User: I'm looking at a patch on a sulfotransferase domain-containing protein from Pirellulaceae. It mixes exposed aromatic rings with polar loops and several positive charges. What problem does that pose for a small helical binder?

Expert: It has to do two jobs at once. The rings call for side chains that cover them and shut out water, while the loops carry polar groups, including backbone, that lose their water on binding and need hydrogen bonds in return. The positive charges favor acidic partners and disfavor basic ones. Everything said here about binding is inferred by computation; none of it has been observed in an experiment.

User: Here are the sequences I'm starting from.
Target: MSNQPSGVLPSGIEVLVASAGGVGTTMLLRHIGKFRKTNHPSDHDGLKHIPIPPTVVSGTSKFVYVFGDPIDSVISLFRRNYQSQQSRKLQRFQASKSILGSGTTLHSYARHRVDRLPIKLHFQNWHSFYLAVPTLFVRYETMHDNVDAIASFAGLPRSFVDDFPANQPRQSRLNDLPIDVRNGLLAMYGDFRTELDQLTDCFLRQPSVSATQVTTP
Starting design, a 90-residue minibinder: SDDDDGDLSEEEILIMMKEALEYMVMLLLSIRLYKKELKEKGNDNEEIKSKIKFNVKTLKKNIKDFAEKYGYTEKEVFDIVVKKLKKLLS

The predicted pose of the binder on its target:
Amino acid sequence: MSNQPSGVLPSGIEVLVASAGGVGTTMLLRHIGKFRKTNHPSDHDGLKHIPIPPTVVSGTSKFVYVFGDPIDSVISLFRRNYQSQQSRKLQRFQASKSILGSGTTLHSYARHRVDRLPIKLHFQNWHSFYLAVPTLFVRYETMHDNVDAIASFAGLPRSFVDDFPANQPRQSRLNDLPIDVRNGLLAMYGDFRTELDQLTDCFLRQPSVSATQVTTP
Amino acid sequence: SDDDDGDLSEEEILIMMKEALEYMVMLLLSIRLYKKELKEKGNDNEEIKSKIKFNVKTLKKNIKDFAEKYGYTEKEVFDIVVKKLKKLLS
Repeated sequence: MSNQPSGVLPSGIEVLVASAGGVGTTMLLRHIGKFRKTNHPSDHDGLKHIPIPPTVVSGTSKFVYVFGDPIDSVISLFRRNYQSQQSRKLQRFQASKSILGSGTTLHSYARHRVDRLPIKLHFQNWHSFYLAVPTLFVRYETMHDNVDAIASFAGLPRSFVDDFPANQPRQSRLNDLPIDVRNGLLAMYGDFRTELDQLTDCFLRQPSVSATQVTTP
Repeated sequence: SDDDDGDLSEEEILIMMKEALEYMVMLLLSIRLYKKELKEKGNDNEEIKSKIKFNVKTLKKNIKDFAEKYGYTEKEVFDIVVKKLKKLLS
């Protein structure tokens, strides 16, 4: 445990699902988990929000990265009082950390105008890191339109698609916020939201080399 | 100050250092693999160039932060990262 390399994928995991948080990752993990070995839906293994793609030593693991609207994700995290815990998870590997205090409010966060979770950097690491295994990027807000693609990617049976939980579109809470909070969040995440909007809702990243060649001496 | 980690044990500090170095090693590996891919597939791939640029920026920031936090020069940190990458690949 303490003698193991950090961020190594435990053997036996067939599908890893990760996210920055606030994008329905728990539901997806539980549903895939009915059919394939996954990382822990409650994050007991430290993989659900891992800041970089974990190292694969052996096997044929596949990754699913869930992304979504950063503003709606942040609002969700603060409503559940998860901001402190989540910032610790997302900053795990950073040399210098700036962990949010448990008393940090969404109002004070929006006024600071710095992504201190950070949602953007977490996505950028996963999107920009050279990947050792096939990785499917899935937009949370349109995930129900791509259940067939997820099933095909992860080798899941028709019952996964047929029994997929009913679509429950996320209601944006941005317009419910005081104007100064809304403007702060838009200043923090507006450009990043525009970047995400340019991406396909569901897309596959394939590595140029196998995971074995990248991680094997 | 932001540099005060409070009541962290010696073991916790070593784990934090190990994790930060691992991140930098994997960033450097990603940069090298992307540069190899760019050379093999042509130097005009703007998506690969953009990923290299981001990973280089991120690596430089973490080298600087690690050096400041733990009392190294940036060159010393980079040399440690290179050595660890070489060991990983050997």
Which parts meet?

Expert: The binder's first two helices do the work. On helix 1, E19 pairs with the target's R92, Y23 reaches I52, F93 and N125, and Y34 bonds to the backbone of S128 and F129 and to R205. On helix 2, F54 covers L121, Q124 and S128. This design is the first template.

User: The first mutant carries E22M and M26R, both on helix 1. E22 hydrogen-bonds to the backbone of the target's S6, and M26 rests on F129. Which way does binding move, if at all?

Expert: Binding is predicted to improve, so both changes enter the template. M22 now lies against I52 and F93. R26 keeps F129, adds I52, and hydrogen-bonds to T55 and the backbone of P53. A likely reason is that the long, polar arginine serves ring and loop together, but the two changes aren't separated.

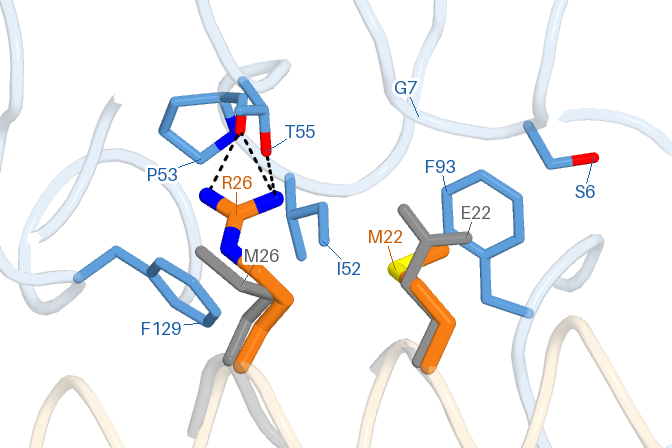
Close-up of E22M and M26R near the target's S6, G7, I52, P53, T55, F93 and F129, with the old side chains gray, the new ones orange and the target blue. Only one of the repeated predictions is pictured each time, with dashes for its possible hydrogen bonds; some don't hold up in repeat predictions, and the text doesn't count them.

User: Next, D4E, L27Y and K51R together. D4 is in a loop and touches nothing steadily. L27 on helix 1 sits on F129. K51 on helix 2 bonds to the backbone of H127 and lies against S128, with the like-charged R205 nearby. Is this mutant a better binder than the template?

Expert: No, the two are predicted to be on par, and the template stands. Y27 adds I52 and a hydrogen bond to N125, but R51 loses the bond to H127, and E19 lets go of S6. Gains and losses may simply cancel. E4 still touches nothing.

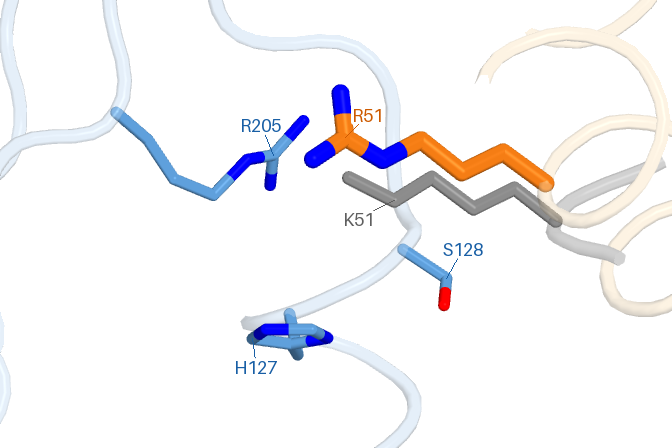
Close-up of K51R beside the target's H127, S128 and R205.

User: Now L27Y with Y34N. L27 again starts on F129. Y34, further along helix 1, packs against S128, F129 and Y130, besides its hydrogen bonds to R205 and the backbone of S128 and F129. How does this mutant bind compared with the template?

Expert: It is predicted to bind far more weakly, so neither change is kept. Y27 makes the same new contacts as before, but N34 only grazes S128. Since L27Y also sits in the previous, level mutant, the loss of the tyrosine's ring and hydrogen bonds is the likelier cause.

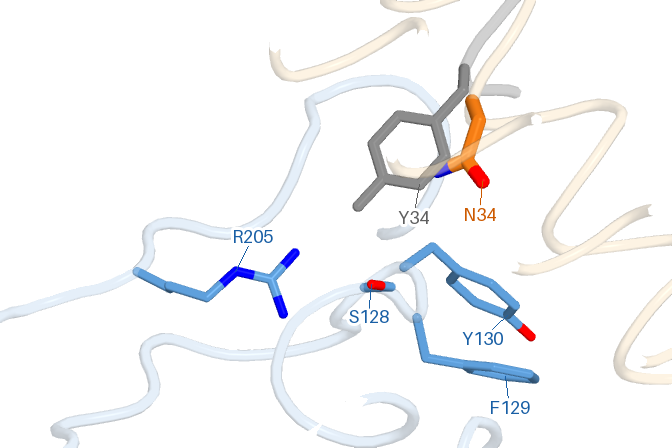
Close-up of Y34N near the target's S128, F129, Y130 and R205.

User: The next mutant has A20Q and M22I, both on helix 1. A20 is a small contact on A95, and M22 covers I52 and F93. Which direction does binding take?

Expert: Binding is predicted to deteriorate, and the template keeps A20 and M22. Q20 actually gains contacts, touching F93 and Q94 and bonding to the backbone of Q94. I22, however, leaves I52 and F93 for S6. The shorter side chain's lost greasy contact may outweigh the glutamine's gains, though the pair is untested apart.

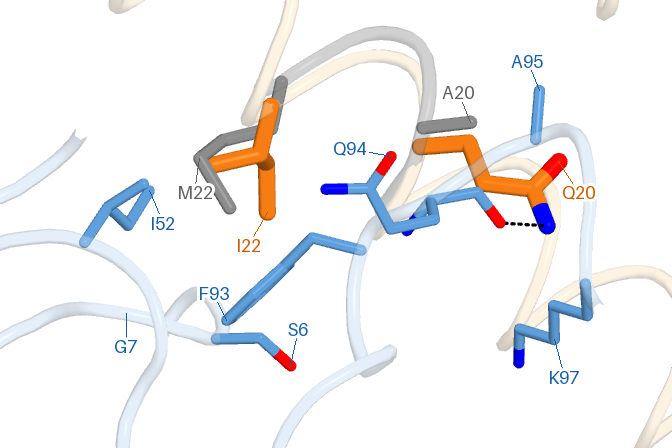
Close-up of A20Q and M22I around the target's S6, G7, I52, F93, Q94, A95 and K97.

User: What about L27F, S30T and F54V? L27 covers F129, S30 bonds to the backbone of Y130, and F54 on helix 2 covers L121, Q124 and S128. Is it the better binder?

Expert: No, it's predicted to be a much poorer one, and the template is unchanged. F27 spreads onto I52 and N125, and T30 touches F129 and Y130 but loses the hydrogen bond. V54 merely brushes S128. Trading a large ring for a small side chain probably uncovers helix 2's greasy contact, though T30 may contribute.

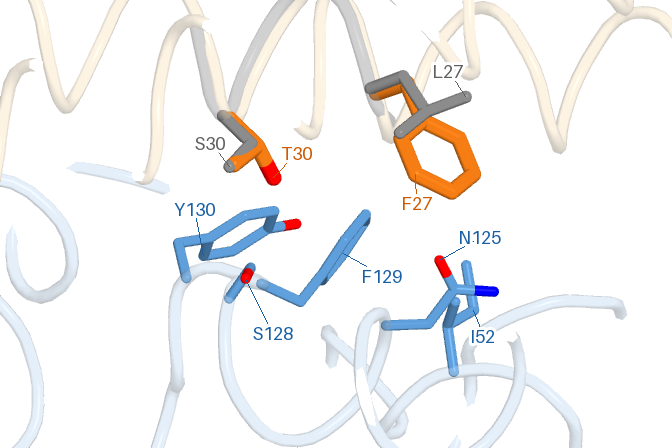
Close-up of L27F and S30T near the target's I52, N125, S128, F129 and Y130.

User: Then Y23I plus L27H. Y23 packs on I52, F93 and N125 and hydrogen-bonds to N125; L27 is on F129. How does the mutant bind relative to the template?

Expert: It is predicted to bind more weakly, so Y23 and L27 stay. I23 still covers I52 and F93 and even reaches F129, but isoleucine can't replace the hydrogen bond to N125. H27 keeps F129. Elsewhere, R26 loses its bond to T55 and N62 its bond to the backbone of A95, so the cause isn't confined to one residue.

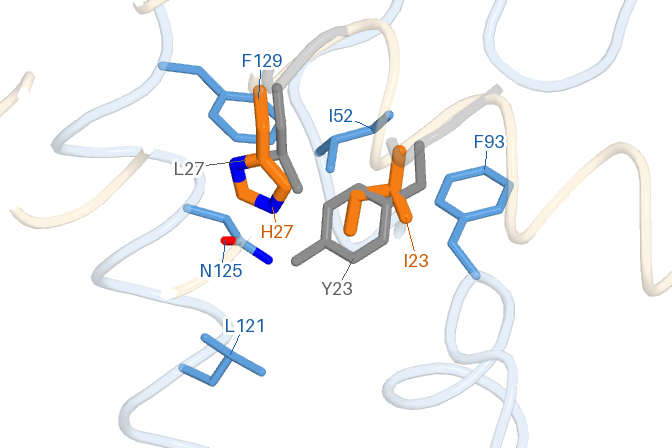
Close-up of Y23I and L27H with the target's I52, F93, L121, N125 and F129.

User: Next, Y23V, R26D and D65S. Y23 has the contacts you just described. R26 lies on I52 and F129 and bonds to T55 and the backbone of P53. D65, on helix 2, touches S96. Does binding go up, down or nowhere?

Expert: Sharply down, according to the prediction, and all three template residues remain. The modelled complex is too uncertain to read new contacts from. Aspartate is shorter than arginine and reverses its charge, so losing R26's contacts is a plausible factor, but the three changes can't be untangled.

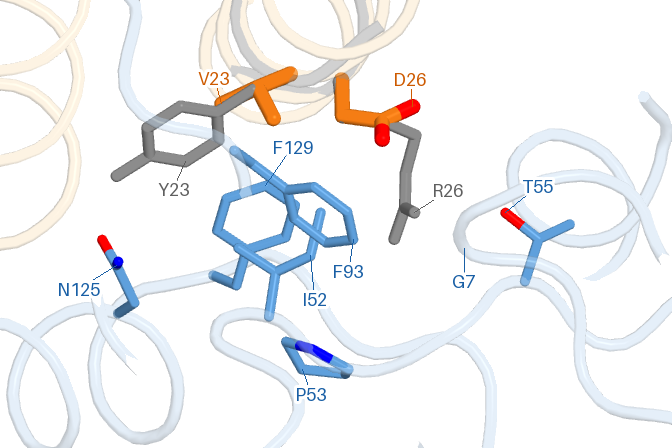
Close-up of Y23V and R26D, laid onto the earlier design's pose, near the target's G7, I52, P53, T55, F93, N125 and F129.

User: Now M16R, R26L and L33V, all on helix 1. M16 touches K97, R26 is as before, and L33 covers Y130 and V214. Is this one better than the template?

Expert: No, it's predicted to be a far poorer binder, and the template holds. L26 still touches F129 and T55 but makes no hydrogen bonds. R16 stays on K97, with R88 also close, so it adds positive charge beside positive charge. V33 keeps both its contacts. The first two changes look the more suspect, without proof of either.

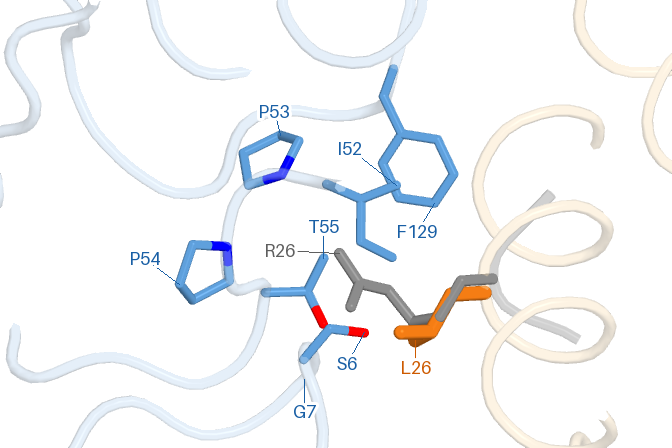
Close-up of R26L by the target's S6, G7, I52, P53, P54, T55 and F129.

User: The next mutant combines K51R, N55L and L88K. K51 bonds to the backbone of H127 and touches S128. N55, one turn along helix 2, makes only slight contact with S128 and F129. L88, on helix 3, doesn't reach the target. How does it bind?

Expert: It is predicted to bind more tightly than the template, so R51, L55 and K88 all carry forward. L55 settles firmly on S128 and F129, while R51 keeps S128 but drops H127. K88 still touches nothing. The greasy leucine beside F129 is the likeliest help, given that K51R also appears in a level mutant, but no mutant tests it alone.

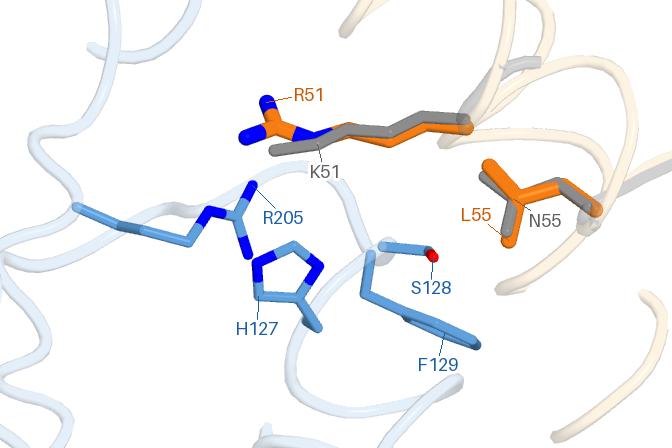
Close-up of K51R and N55L against the target's H127, S128, F129 and R205.

User: On that new template, L33Y and Y34R. L33 now covers Y130 only. Y34 packs on F129 and Y130 and bonds to R205 and the backbone of S128 and F129. Any change in direction?

Expert: No directional change is predicted, and the template stays put. Y33 adds V209. R34 keeps the backbone bonds but gives up the ring contacts and R205, while E47 on the binder forms a salt bridge with R205. That new pairing of opposite charges may offset part of the loss.

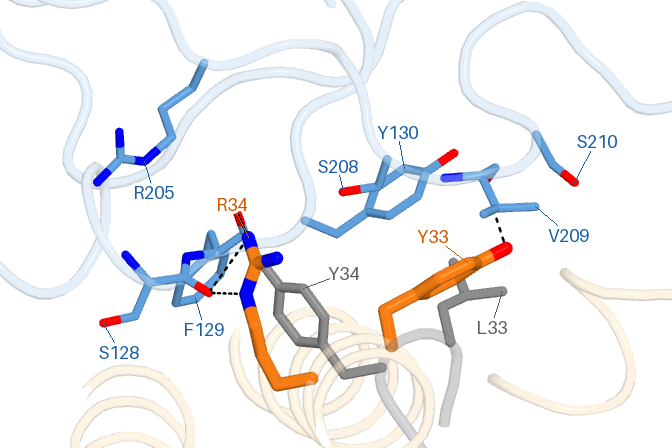
Close-up of L33Y and Y34R near the target's S128, F129, Y130, R205, S208, V209 and S210.

User: Then R26Q, L33M and Y34N. R26 has its packing on I52 and F129 and its bonds to P53 and T55; L33 and Y34 are as you've just described. Is this the better binder?

Expert: No, they're predicted to be on par, so nothing is carried over. Q26 keeps I52 and F129 but loses both hydrogen bonds. M33 adds A211 and V214, and N34 holds on to the backbone of S128. The longer, greasy methionine may compensate for some of what the other two lose.

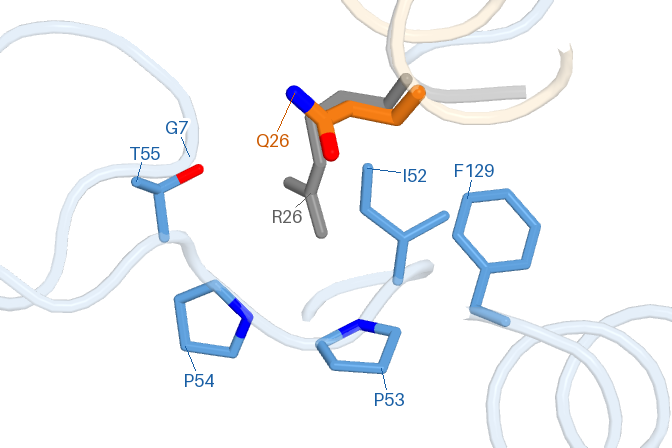
Close-up of R26Q around the target's G7, I52, P53, P54, T55 and F129.

User: And L33E with Y34N, again swapping L33's cover on Y130 and Y34's rings and hydrogen bonds? How does it compare?

Expert: It is predicted to bind just as the template does, and the template remains. E33 stays on Y130 and gains a hydrogen bond to S210, while N34 again bonds to the backbone of S128. The new polar contact may help balance the loss of tyrosine.

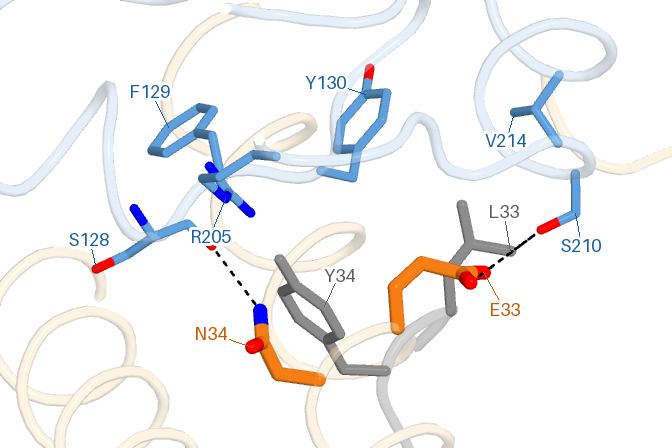
Close-up of L33E and Y34N with the target's S128, F129, Y130, R205, S210 and V214.

User: Next come R26W, E47Q and T58Y. R26 is unchanged from before; E47 and T58, on helix 2, make only faint contact with H127 and L121. Which way does binding go?

Expert: Binding is predicted to deteriorate badly, and the changes are dropped. W26 covers G7, I52 and T55 but loses F129 and both hydrogen bonds. Y58 does pack on L121, and Q47 touches nothing. Tryptophan's bulk seems a poor substitute for arginine's polar reach, though the mutant doesn't isolate it.

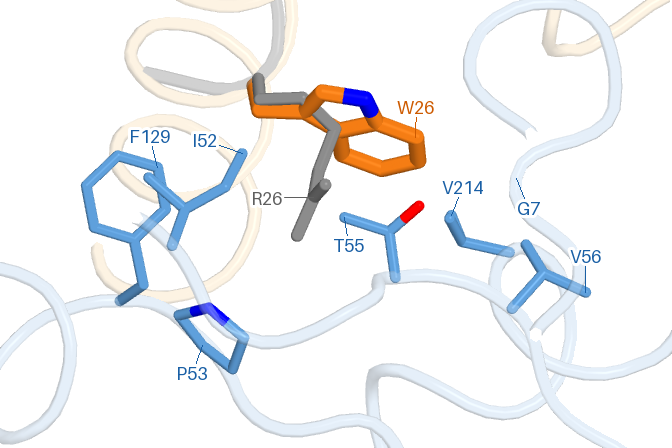
Close-up of R26W beside the target's G7, I52, P53, T55, V56, F129 and V214.

User: What of R26E, F54S and K88L? F54 now covers L121, Q124, N125 and S128, and K88 is clear of the target. Is it a better binder than the template?

Expert: No, it's predicted to be a far poorer one, and the template is retained. The whole binder shifts. E26 bonds to T55 and the backbone of G7 but loses F129, and S54 scarcely meets S128. Replacing a large aromatic with a small polar residue probably costs much of helix 2's cover; E26 may add to it.

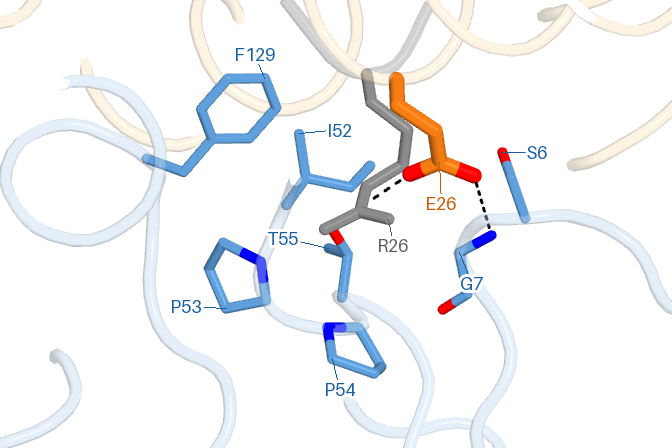
Close-up of R26E near the target's S6, G7, I52, P53, P54, T55 and F129.

User: Now S30W and E40T, both on helix 1. S30 touches Y130 and bonds to its backbone; E40 doesn't contact the target. How does this mutant bind?

Expert: It is predicted to bind much more weakly than the template, which therefore stands. The model gives no trustworthy placement, so there are no new contacts to report. Tryptophan is far larger than serine and may not fit there, but that is only an inference.

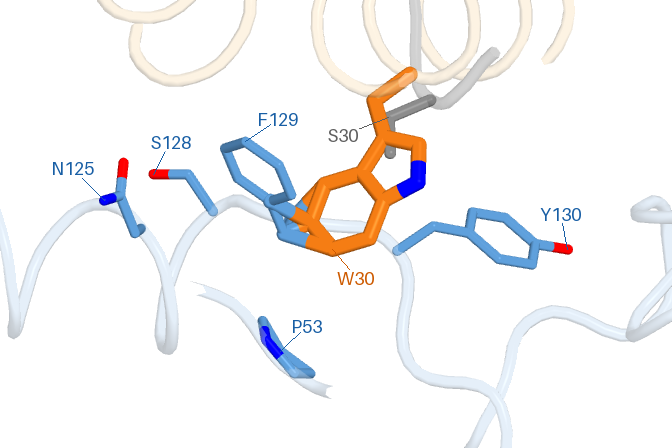
Close-up of S30W with the target's P53, N125, S128, F129 and Y130.

User: So which design comes out on top, and what does it teach?

Expert: The best is the template from the K51R, N55L and L88K mutant, which also carries E22M and M26R. It is predicted to bind far better than the starting design.
Final design: SDDDDGDLSEEEILIMMKEALMYMVRLLLSIRLYKKELKEKGNDNEEIKSRIKFLVKTLKKNIKDFAEKYGYTEKEVFDIVVKKLKKKLS

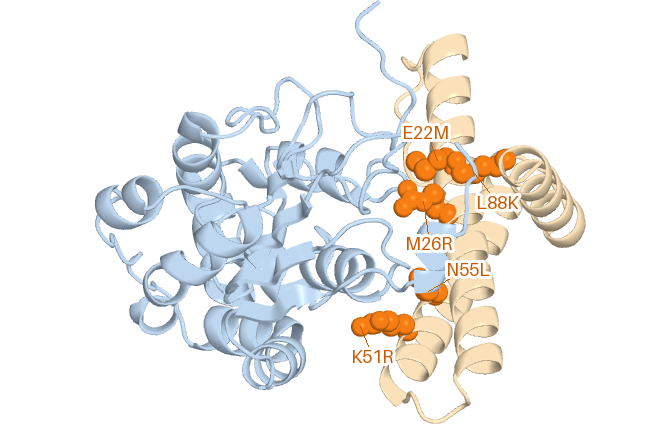
The whole final complex, with the target pale blue, the binder pale orange and the side chains that differ from the start shown as orange spheres.

User: What does this target want from a binder, then?

Expert: The predictions favor a greasy surface with polar groups placed among it. On helix 2, position 54 wants a large aromatic: both mutants that shrink F54 fall far behind, though each has other changes. L55 beside it adds cover on F129. On helix 1, M22 suits I52 and F93, and Y23 pairs ring contact with a hydrogen bond to N125; both mutants that replace Y23 do worse.

Position 26 favors a long side chain that can cover F129 and still hydrogen-bond to the loop. Arginine is the best seen; glutamine appears in a level mutant, while aspartate, glutamate, leucine and tryptophan all appear in much weaker ones. S30 is best left small, as threonine and tryptophan both occur in poor mutants.

Other positions are more forgiving. L33 gives way to tyrosine, methionine or glutamate in level mutants. Y34 is a good default, but its replacements depend on their surroundings: asparagine appears in one far weaker mutant and two level ones. K or R will do at 51. Above all, avoid stripping the ring from 54 or putting a short acid at 26, and be wary of extra positive charge near K97 and R88. Since most changes came in groups, these are leanings rather than rules.